# Nanobody variants against an Agaricomycetes DUF3421 protein

The target is a DUF3421 domain-containing protein from Agaricomycetes.

Target sequence: MEEDYKTDKCPPPPYPHRPPPSGTRIPLQLNSAFPDLAHTNKPACYDADGVSPVFIGSAIFQRSVHPCKIAPHLPIPCRVPYGSAEVEHDGRYDLLPFDPVTMEWVPTSHGRIPHNRDPVAGGYEENGQHLYHAMGRVNGTWVPGKTGEHLEGCNVAFGGGEHIIRNDYEILCWRSAYLSGEK

Starting nanobody: QVQLVESGGGLVQPGGSLRLSCAASGFSFSKLSMTWVRQAPGKGPEWIATIFSDGGTEYDDSTKGRFTISRDNAKNTLYLQMTSLKPEDTALYYCAKPLLSRFGVRKLEFEYRGPGTQVTVSS

Predicted complex (target, then binder):
């Protein structure tokens, strides 16, 4: 229900000195052309064929935001692990370009946030529980997805299904030197 | 199994209002787009409105401003609020889960559709 509030003119948000907790994202929707590689940096990984690039993002729902994979080679690129399925997302989503200068993948398990690390904000459940970007492995293929303390693991969408990985997965975190402003 | 069941149709005078409901089951309703379509006797189907999984909406120009699509994800129910009804709004109204393509959400191609509810606006 879109028309339930009134807005006058809204100035653009201030340009942040540091990246926002969710990083700088590129907004997309079902019929968007995939952005130029200069704006996306490197793929997060490659699909099972070993050649099709896969990226990280967050899918927007009415009252929640879920980390997801973005596979531009698929007819419906945005795929969300939910309800035992690989959900083809038909709404807005955003692409998070991976920046190895500011971000890194950190091993973890059982939904834990690594000690003294700050995860990149990836989204939230309807009840406000935080969701973060994760990278898990299914049959030898790395797949981007979601993690959170309440999930007690990593959920990824692959092959039409939702896969729950409890161990040997990674969570996306800001590099500590970057957040402190030091090298 | 997937079910979509519309209700709320009936006979109404011009200028009147109706609220249609569509009860959904057997799929992840809250995470998917839903569409209302109507079909008058002897005419092809006419797309009315779509509500997307992110809560955004899109309307056909002919009913924009008079019809409002909404959903209650807790009840797995889709709604169409109709106001200022006209005789030309007389049709079978049905809800559907639209097909997706690389070019967008299809307006008149469906993965599932309901049997519809009749709306008759008598002049």
């Amino acid at each position: 229900m879109e028309e339930d509030y009134k807005t006058d003119k809204c100035p653009p948000p201030p340009y942040p000195h540091r990246p926002p907790p969710s990083g700088t994202r590129i907004p997309l929707q079902l019929n968007s052309a995939f952005p130029d590689l200069a704006h996306t940096n490197k793929p997060a990984c490659y699909d099972a064929d070993g050649v099709s690039p896969v990226f990280i993002g967050s899918a927007i729902f009415q009252r929640s935001v879920h980390p997801c994979k973005i596979a531009p080679h698929l007819p419906i690129p945005c795929r969300v692990p939910y309800g035992s399925a690989e959900v083809e997302h038909d709404g807005r989503y955003d692409l998070l370009p991976f920046d190895p200068v500011t971000m890194e993948w950190v091993p973890t398990s059982h939904g834990r946030i690594p000690h003294n690390r700050d995860p990149v904000a990836g989204g939230y459940e309807e009840n406000g529980q935080h969701l973060y970007h994760a990278m898990g492995r299914v049959n030898g293929t790395w797949v981007p997805g979601k993690t959170g303390e309440h999930l007690e693991g990593c959920n990824v969408a692959f092959g039409g299904g939702e896969h729950i990985i409890r161990n040997d997965y990674e969570i996306l975190c800001w590099r500590s030197a970057y957040l402190s402003g030091e090298k | 199994q997937v079910q979509l069941v519309e209700s709320g149709g009936g006979l109404v005078q011009p200028g009147g209002s109706l609220r249609l409901s569509c009860a959904a089951s057997g799929f992840s309703f809250s995470k998917l787009s839903m569409t209302w379509v109507r079909q008058a006797p002897g005419k092809g189907p006419e797309w009315i409105a779509t509500i997307f999984s992110d809560g955004g909406t899109e309307y056909d120009d002919s009913t924009k401003g008079r019809f409002t699509i909404s959903r209650d994800n807790a009840k797995n129910t889709l709604y169409l609020q109709m106001t200022s009804l006209k005789p030309e709004d007389t049709a079978l109204y049905y809800c559907a889960k639209p097909l997706l393509s690389r070019f967008g959400v299809r307006k008149l191609e469906f993965e599932y559709r309901g049997p519809g509810t009749q709306v008759t606006v008598s002049s």

All structures and binding outcomes here are computed predictions, untested by experiment.

## Phe103Thr

What happens when threonine replaces the binder's Phe103, a CDR3 residue that grazes target Asn31 (numbering each chain sequentially)?

Predicted binding is stronger, and this variant becomes the working design. Thr103 makes the same faint contact, so the contacts do not explain the gain.

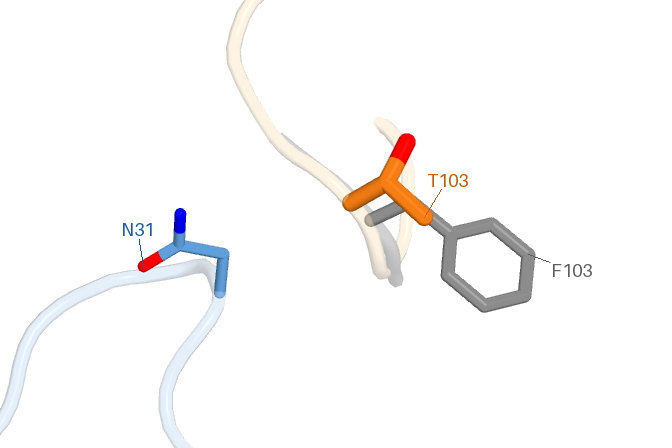
Phe103Thr beside target Asn31, with the old side chain gray, the new one orange and the target blue. Only one of the repeated predictions is pictured each time, with dashes for its possible hydrogen bonds; the discussion ignores those that don't recur across predictions.

## Lys31Gly and Leu32His

In CDR1, Lys31 lies against target Phe61 and Tyr82 and hydrogen-bonds to Ser64, while the binder's Leu32 skims target Val87, Glu88 and Asp90. How do glycine and histidine fare in their places?

The modelled interface improves greatly, and both replacements are kept. Gly31 makes only light contacts, while His32 rests against target Val87. Binder Ser30 gains a hydrogen bond to target Tyr82, and binder Asp54 now meets target Phe61. Removing the long lysine may let the loop settle better, but neither replacement can be credited alone.

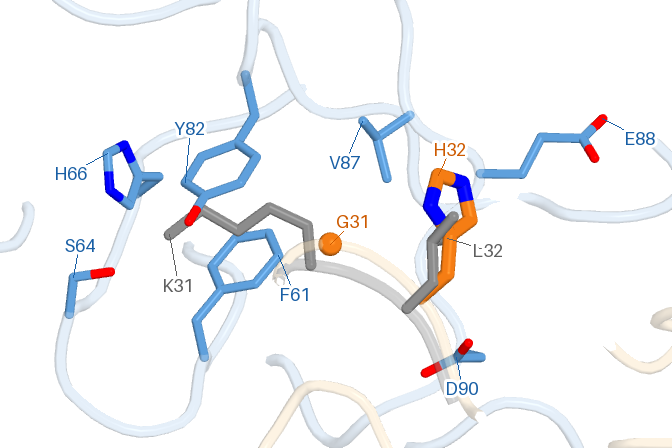
Lys31Gly and Leu32His among target Phe61, Ser64, Tyr82, Val87 and Asp90.

## Ser33Val

Ser33 in CDR1 holds target Asp90 through backbone and side-chain hydrogen bonds. What does valine do here?

Computed binding goes down sharply, so serine stays. No reliable bound arrangement emerges. Valine has no hydroxyl to offer the carboxylate, and its branched side chain may crowd the site.

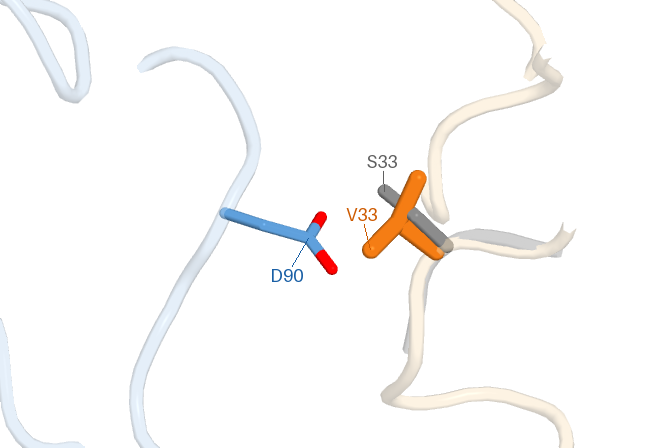
Ser33Val laid onto the earlier design's pose, beside target Asp90.

## Leu100Ser

Leu100 in CDR3 nestles against target Ile76, Glu88 and Asp90. What follows when it becomes serine?

The predicted effect is strongly negative, and leucine is retained. The variant cannot be placed on the target with confidence. A small polar residue probably cannot supply leucine's nonpolar contact with Ile76.

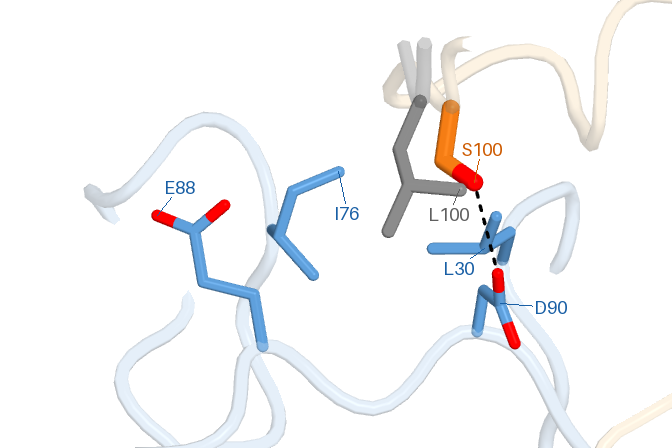
Leu100Ser with target Leu30, Ile76, Glu88 and Asp90.

## Ser53Met

Ser53 in CDR2 contacts target Phe61, pairs backbones with Gln62, and hydrogen-bonds to Asp90 through both backbone and side chain. How does methionine compare?

It is inferior by the score and is not adopted. Met53 keeps the backbone bonds and adds packing against target Val87, His89 and Asp90, but the side-chain bond to Asp90 disappears. Binder Ser30, Phe52 and Val105 gain contacts, while Asp54 loses its packing against target Phe61, Gly91 and Arg92. The added surface apparently does not repay these losses.

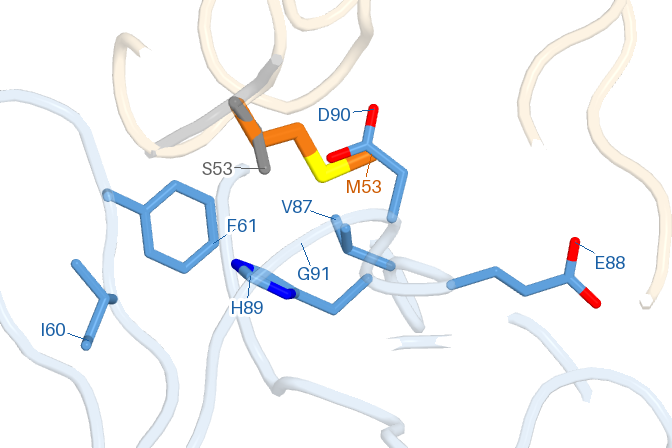
Ser53Met among target Phe61, Val87, His89 and Asp90.

## Ser28Tyr and Ser33Pro

In CDR1, Ser28 brushes target Tyr82 and Gly83, and Ser33 hydrogen-bonds to target Asp90. What if they become tyrosine and proline?

Predicted binding is much weaker, and neither replacement is kept. There is no dependable model of the complex. Proline is the likelier cause, since it lacks both the hydroxyl and the backbone NH that serine can offer Asp90, although the tyrosine may contribute.

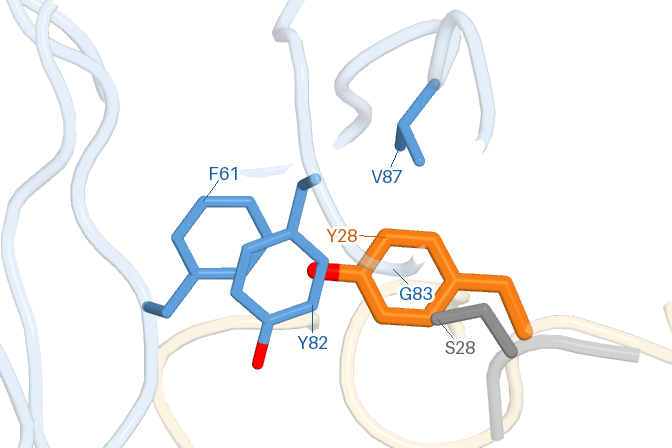
Ser28Tyr laid onto the earlier design's pose, near target Tyr82 and Gly83.

## Leu100Asp

How does aspartate serve in place of the binder's Leu100, which sits against target Ile76, Glu88 and Asp90?

Computed binding falls steeply, leaving the working design unchanged. The binder's position becomes uncertain. Aspartate likely gives up nonpolar packing while also bringing a negative charge toward two acidic target residues.

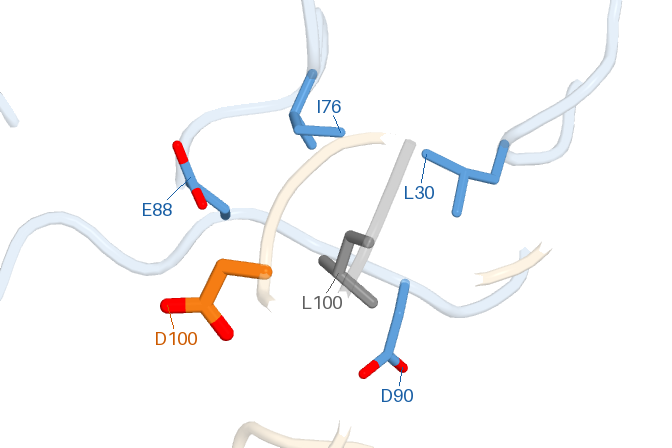
Leu100Asp laid onto the earlier design's pose, with target Ile76, Glu88 and Asp90.

## Ser33Thr

What comes of exchanging the binder's Ser33, a hydrogen-bond partner of target Asp90, for threonine?

The variant is far inferior by the score and is set aside. It yields no trustworthy placement even though it retains a hydroxyl. Threonine branches next to the backbone just as valine does, which suggests that the site has little room for anything larger than serine.

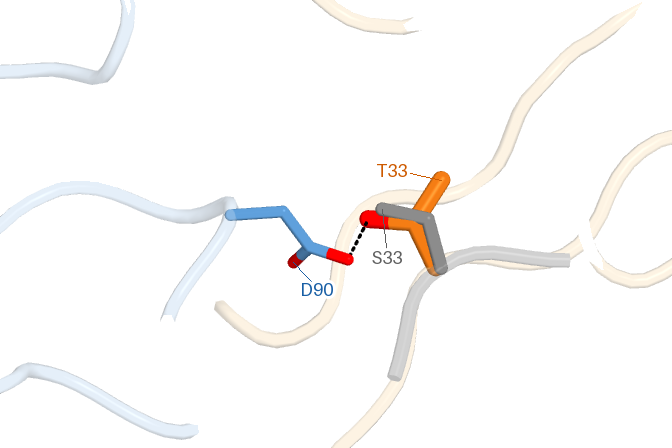
Ser33Thr next to target Asp90.

## Ser28Leu

The binder's Ser28 only just reaches target Tyr82 and Gly83. What difference does leucine make?

The modelled interface improves, and Leu28 joins the working design. It fits snugly against both residues. The larger nonpolar side chain probably fills space beside the tyrosine ring and glycine backbone that serine leaves open.

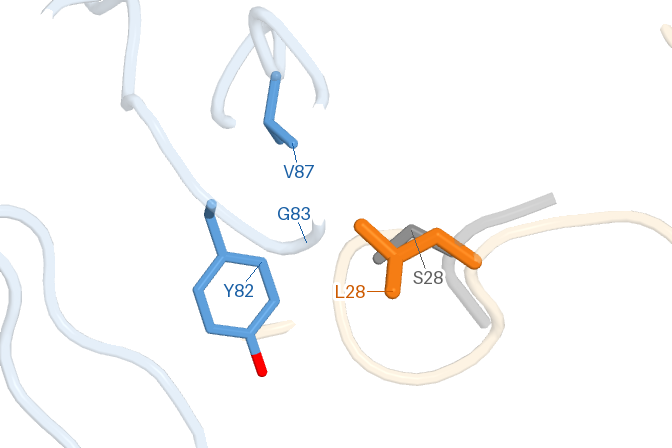
Ser28Leu with target Tyr82, Gly83 and Val87.

## Phe52Arg

Phe52 in CDR2 has marginal contact with target Asp90. How does the design respond to arginine?

Computed binding goes up, and Arg52 is carried forward. It lies closely against Asp90, and binder Asp54 gains a backbone hydrogen bond to target Arg92. A long, positive side chain plausibly suits the acidic Asp90, enough to offset its nearness to the like charge of Arg92.

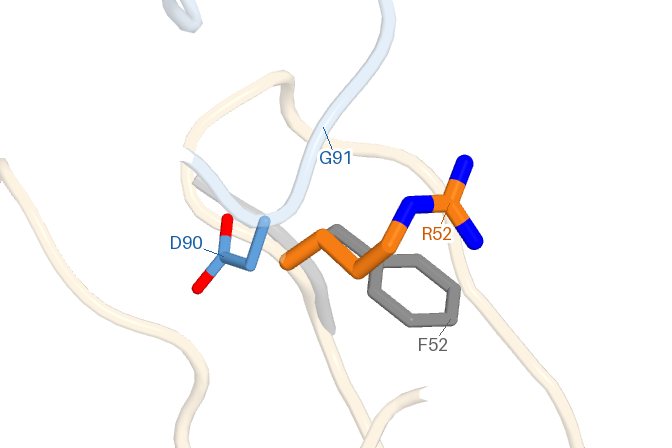
Phe52Arg beside target Asp90 and Gly91.

## Leu28Tyr and Arg52Lys

Binder Leu28 covers target Tyr82 and Gly83, while binder Arg52 meets target Asp90 near Arg92. What results from tyrosine and lysine at these positions?

The predicted effect is heavily negative, so Leu28 and Arg52 remain. Both new residues keep the same packing partners, and the contacts leave the drop unexplained. Tyrosine may be too bulky, or lysine may be a poor substitute for arginine's broad guanidinium group, but this variant cannot separate the two.

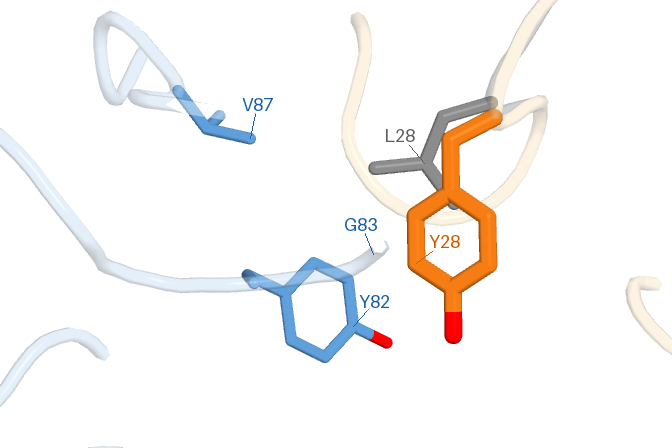
Leu28Tyr near target Tyr82, Gly83 and Val87.

## Ser101Phe

Ser101 in CDR3 lightly touches target Leu30 and Ile76. What happens with phenylalanine there?

Predicted binding is about the same, and the working design keeps serine. Phe101 still only grazes those residues, although binder Leu100 gains contact with target Leu30. The position seems too peripheral for the ring to matter.

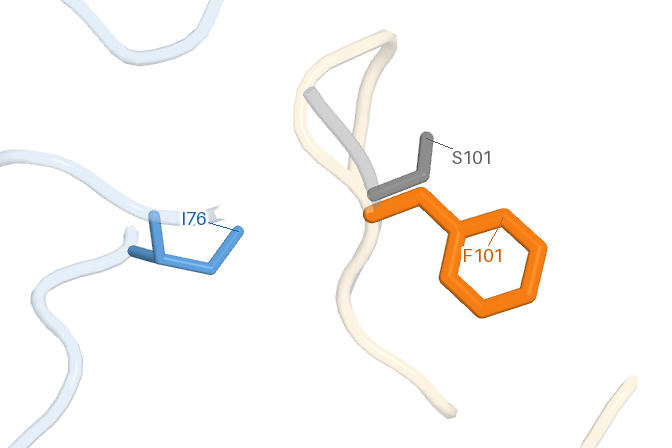
Ser101Phe beside target Ile76.

## Gly31Lys and Leu100Phe

Binder Gly31 skims target Phe61, Tyr82, Val87 and Asp90, and binder Leu100 rests on target Ile76, Glu88 and Asp90. How does restoring lysine at 31 combine with phenylalanine at 100?

Computed binding drops a long way, and both replacements are discarded. No convincing complex is predicted. The rigid ring may not fit leucine's space, and lysine may undo the earlier CDR1 gain, but their shares are unknown.

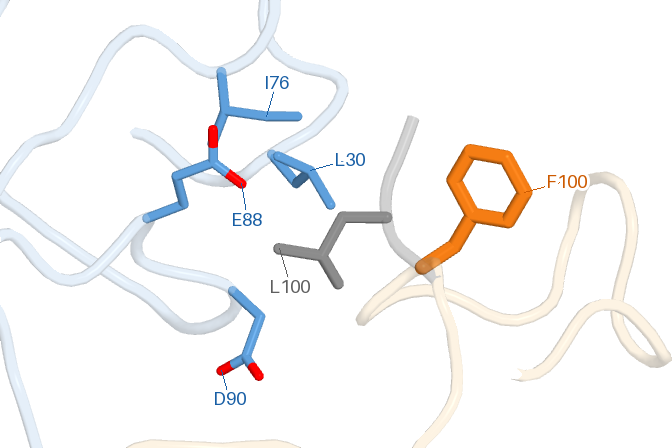
Leu100Phe laid onto the earlier design's pose, with target Ile76, Glu88 and Asp90.

## Arg52Tyr

What does tyrosine bring in place of the binder's Arg52, which lies against target Asp90 and close to Arg92?

The modelled interface deteriorates, and arginine stays. Tyr52 hardly contacts Asp90, and binder Asp54 loses its backbone hydrogen bond to Arg92. This resembles the earlier arrangement with phenylalanine, suggesting that aromatic rings engage this acidic spot less well than arginine does.

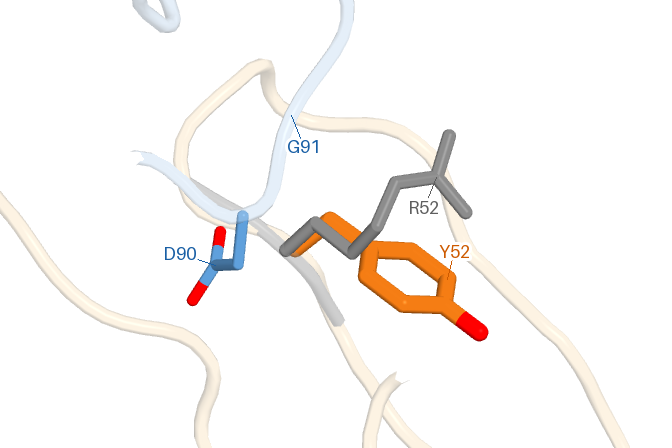
Arg52Tyr with target Asp90 and Gly91.

## Leu28Asn

The binder's Leu28 fits against target Tyr82 and Gly83. How does asparagine, similar in size but polar, perform?

Predicted binding is weaker, so leucine is kept. Asn28 still meets Tyr82 but loses the close contact with Gly83. As with serine, a polar side chain appears to cover this patch less effectively.

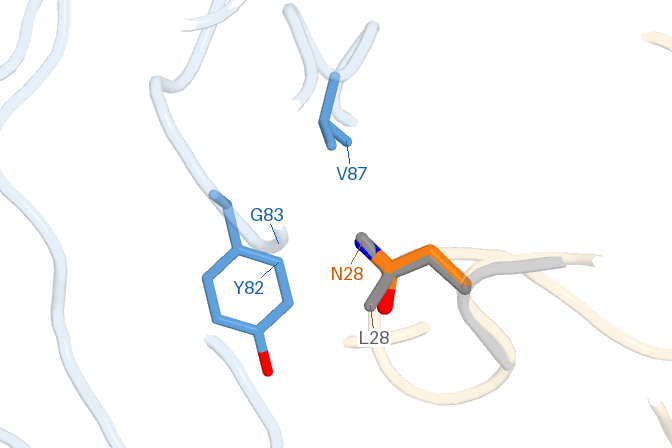
Leu28Asn near target Tyr82, Gly83 and Val87.

## Asp54Phe

Asp54 in CDR2 tucks against target Ile60, Phe61, Gly91 and Arg92, making hydrogen bonds and a salt bridge with that arginine. What is the effect of phenylalanine?

The modelled interface deteriorates badly, and aspartate remains. Phe54 retains only the Phe61 and Gly91 contacts. Binder Arg52 gains a hydrogen bond to the backbone of target Asp90, but binder Ser30 loses its bond to target Tyr82, and binder Arg102 its packing against target Pro75. Losing the charge pairing with Arg92 probably unsettles the wider interface.

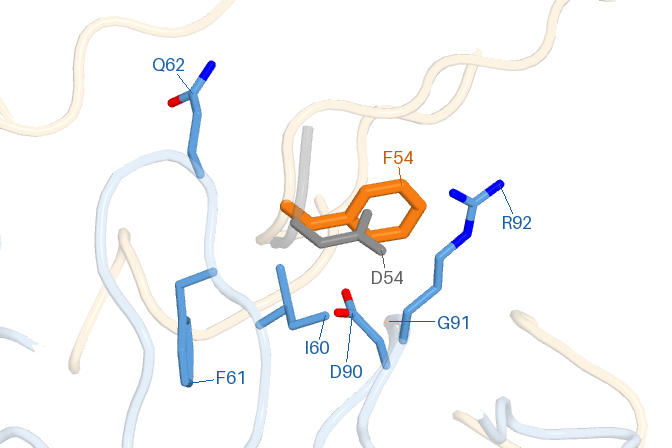
Asp54Phe among target Ile60, Phe61, Gly91 and Arg92.

## The design with Ser28Leu, Lys31Gly, Leu32His, Phe52Arg and Phe103Thr

The best design overall carries these five replacements. Its predicted binding is far stronger than that of the starting nanobody, and its interface is modelled with confidence.

Final sequence: QVQLVESGGGLVQPGGSLRLSCAASGFLFSGHSMTWVRQAPGKGPEWIATIRSDGGTEYDDSTKGRFTISRDNAKNTLYLQMTSLKPEDTALYYCAKPLLSRTGVRKLEFEYRGPGTQVTVSS

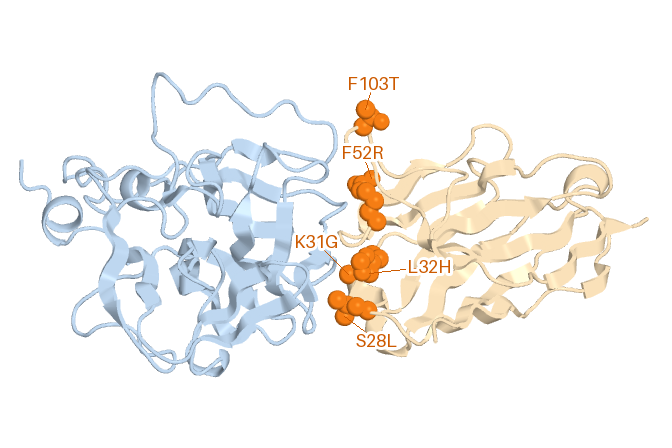
The whole final complex, with the target pale blue, the binder pale orange and the side chains that differ from the start as orange spheres.

## What does this target want from a binder?

The predictions favor a closely fitted polar core around target Asp90 and Arg92. Small serines at binder positions 33 and 53 hydrogen-bond to Asp90, arginine at 52 lies against it, and aspartate at 54 pairs with Arg92. Around that core they favor leucine at 100, against target Ile76, and at 28, against target Tyr82 and Gly83. The binder's Gly31 and His32 are supported only as a pair, and threonine is preferred to phenylalanine at 103 for no evident reason.

Other modelled contacts come from binder residues that no variant alters. Ser30 bonds to target Tyr82, framework Arg71 and Asn73 meet target Gln62, and Arg102 engages target Leu74 and Pro75.

The predictions argue against branched residues at binder position 33, and probably proline too. They also disfavor small polar or acidic residues at 100, small polar ones at 28, aromatic rings at 52 and 54, and methionine at 53, where extra packing comes at the cost of a hydrogen bond to target Asp90.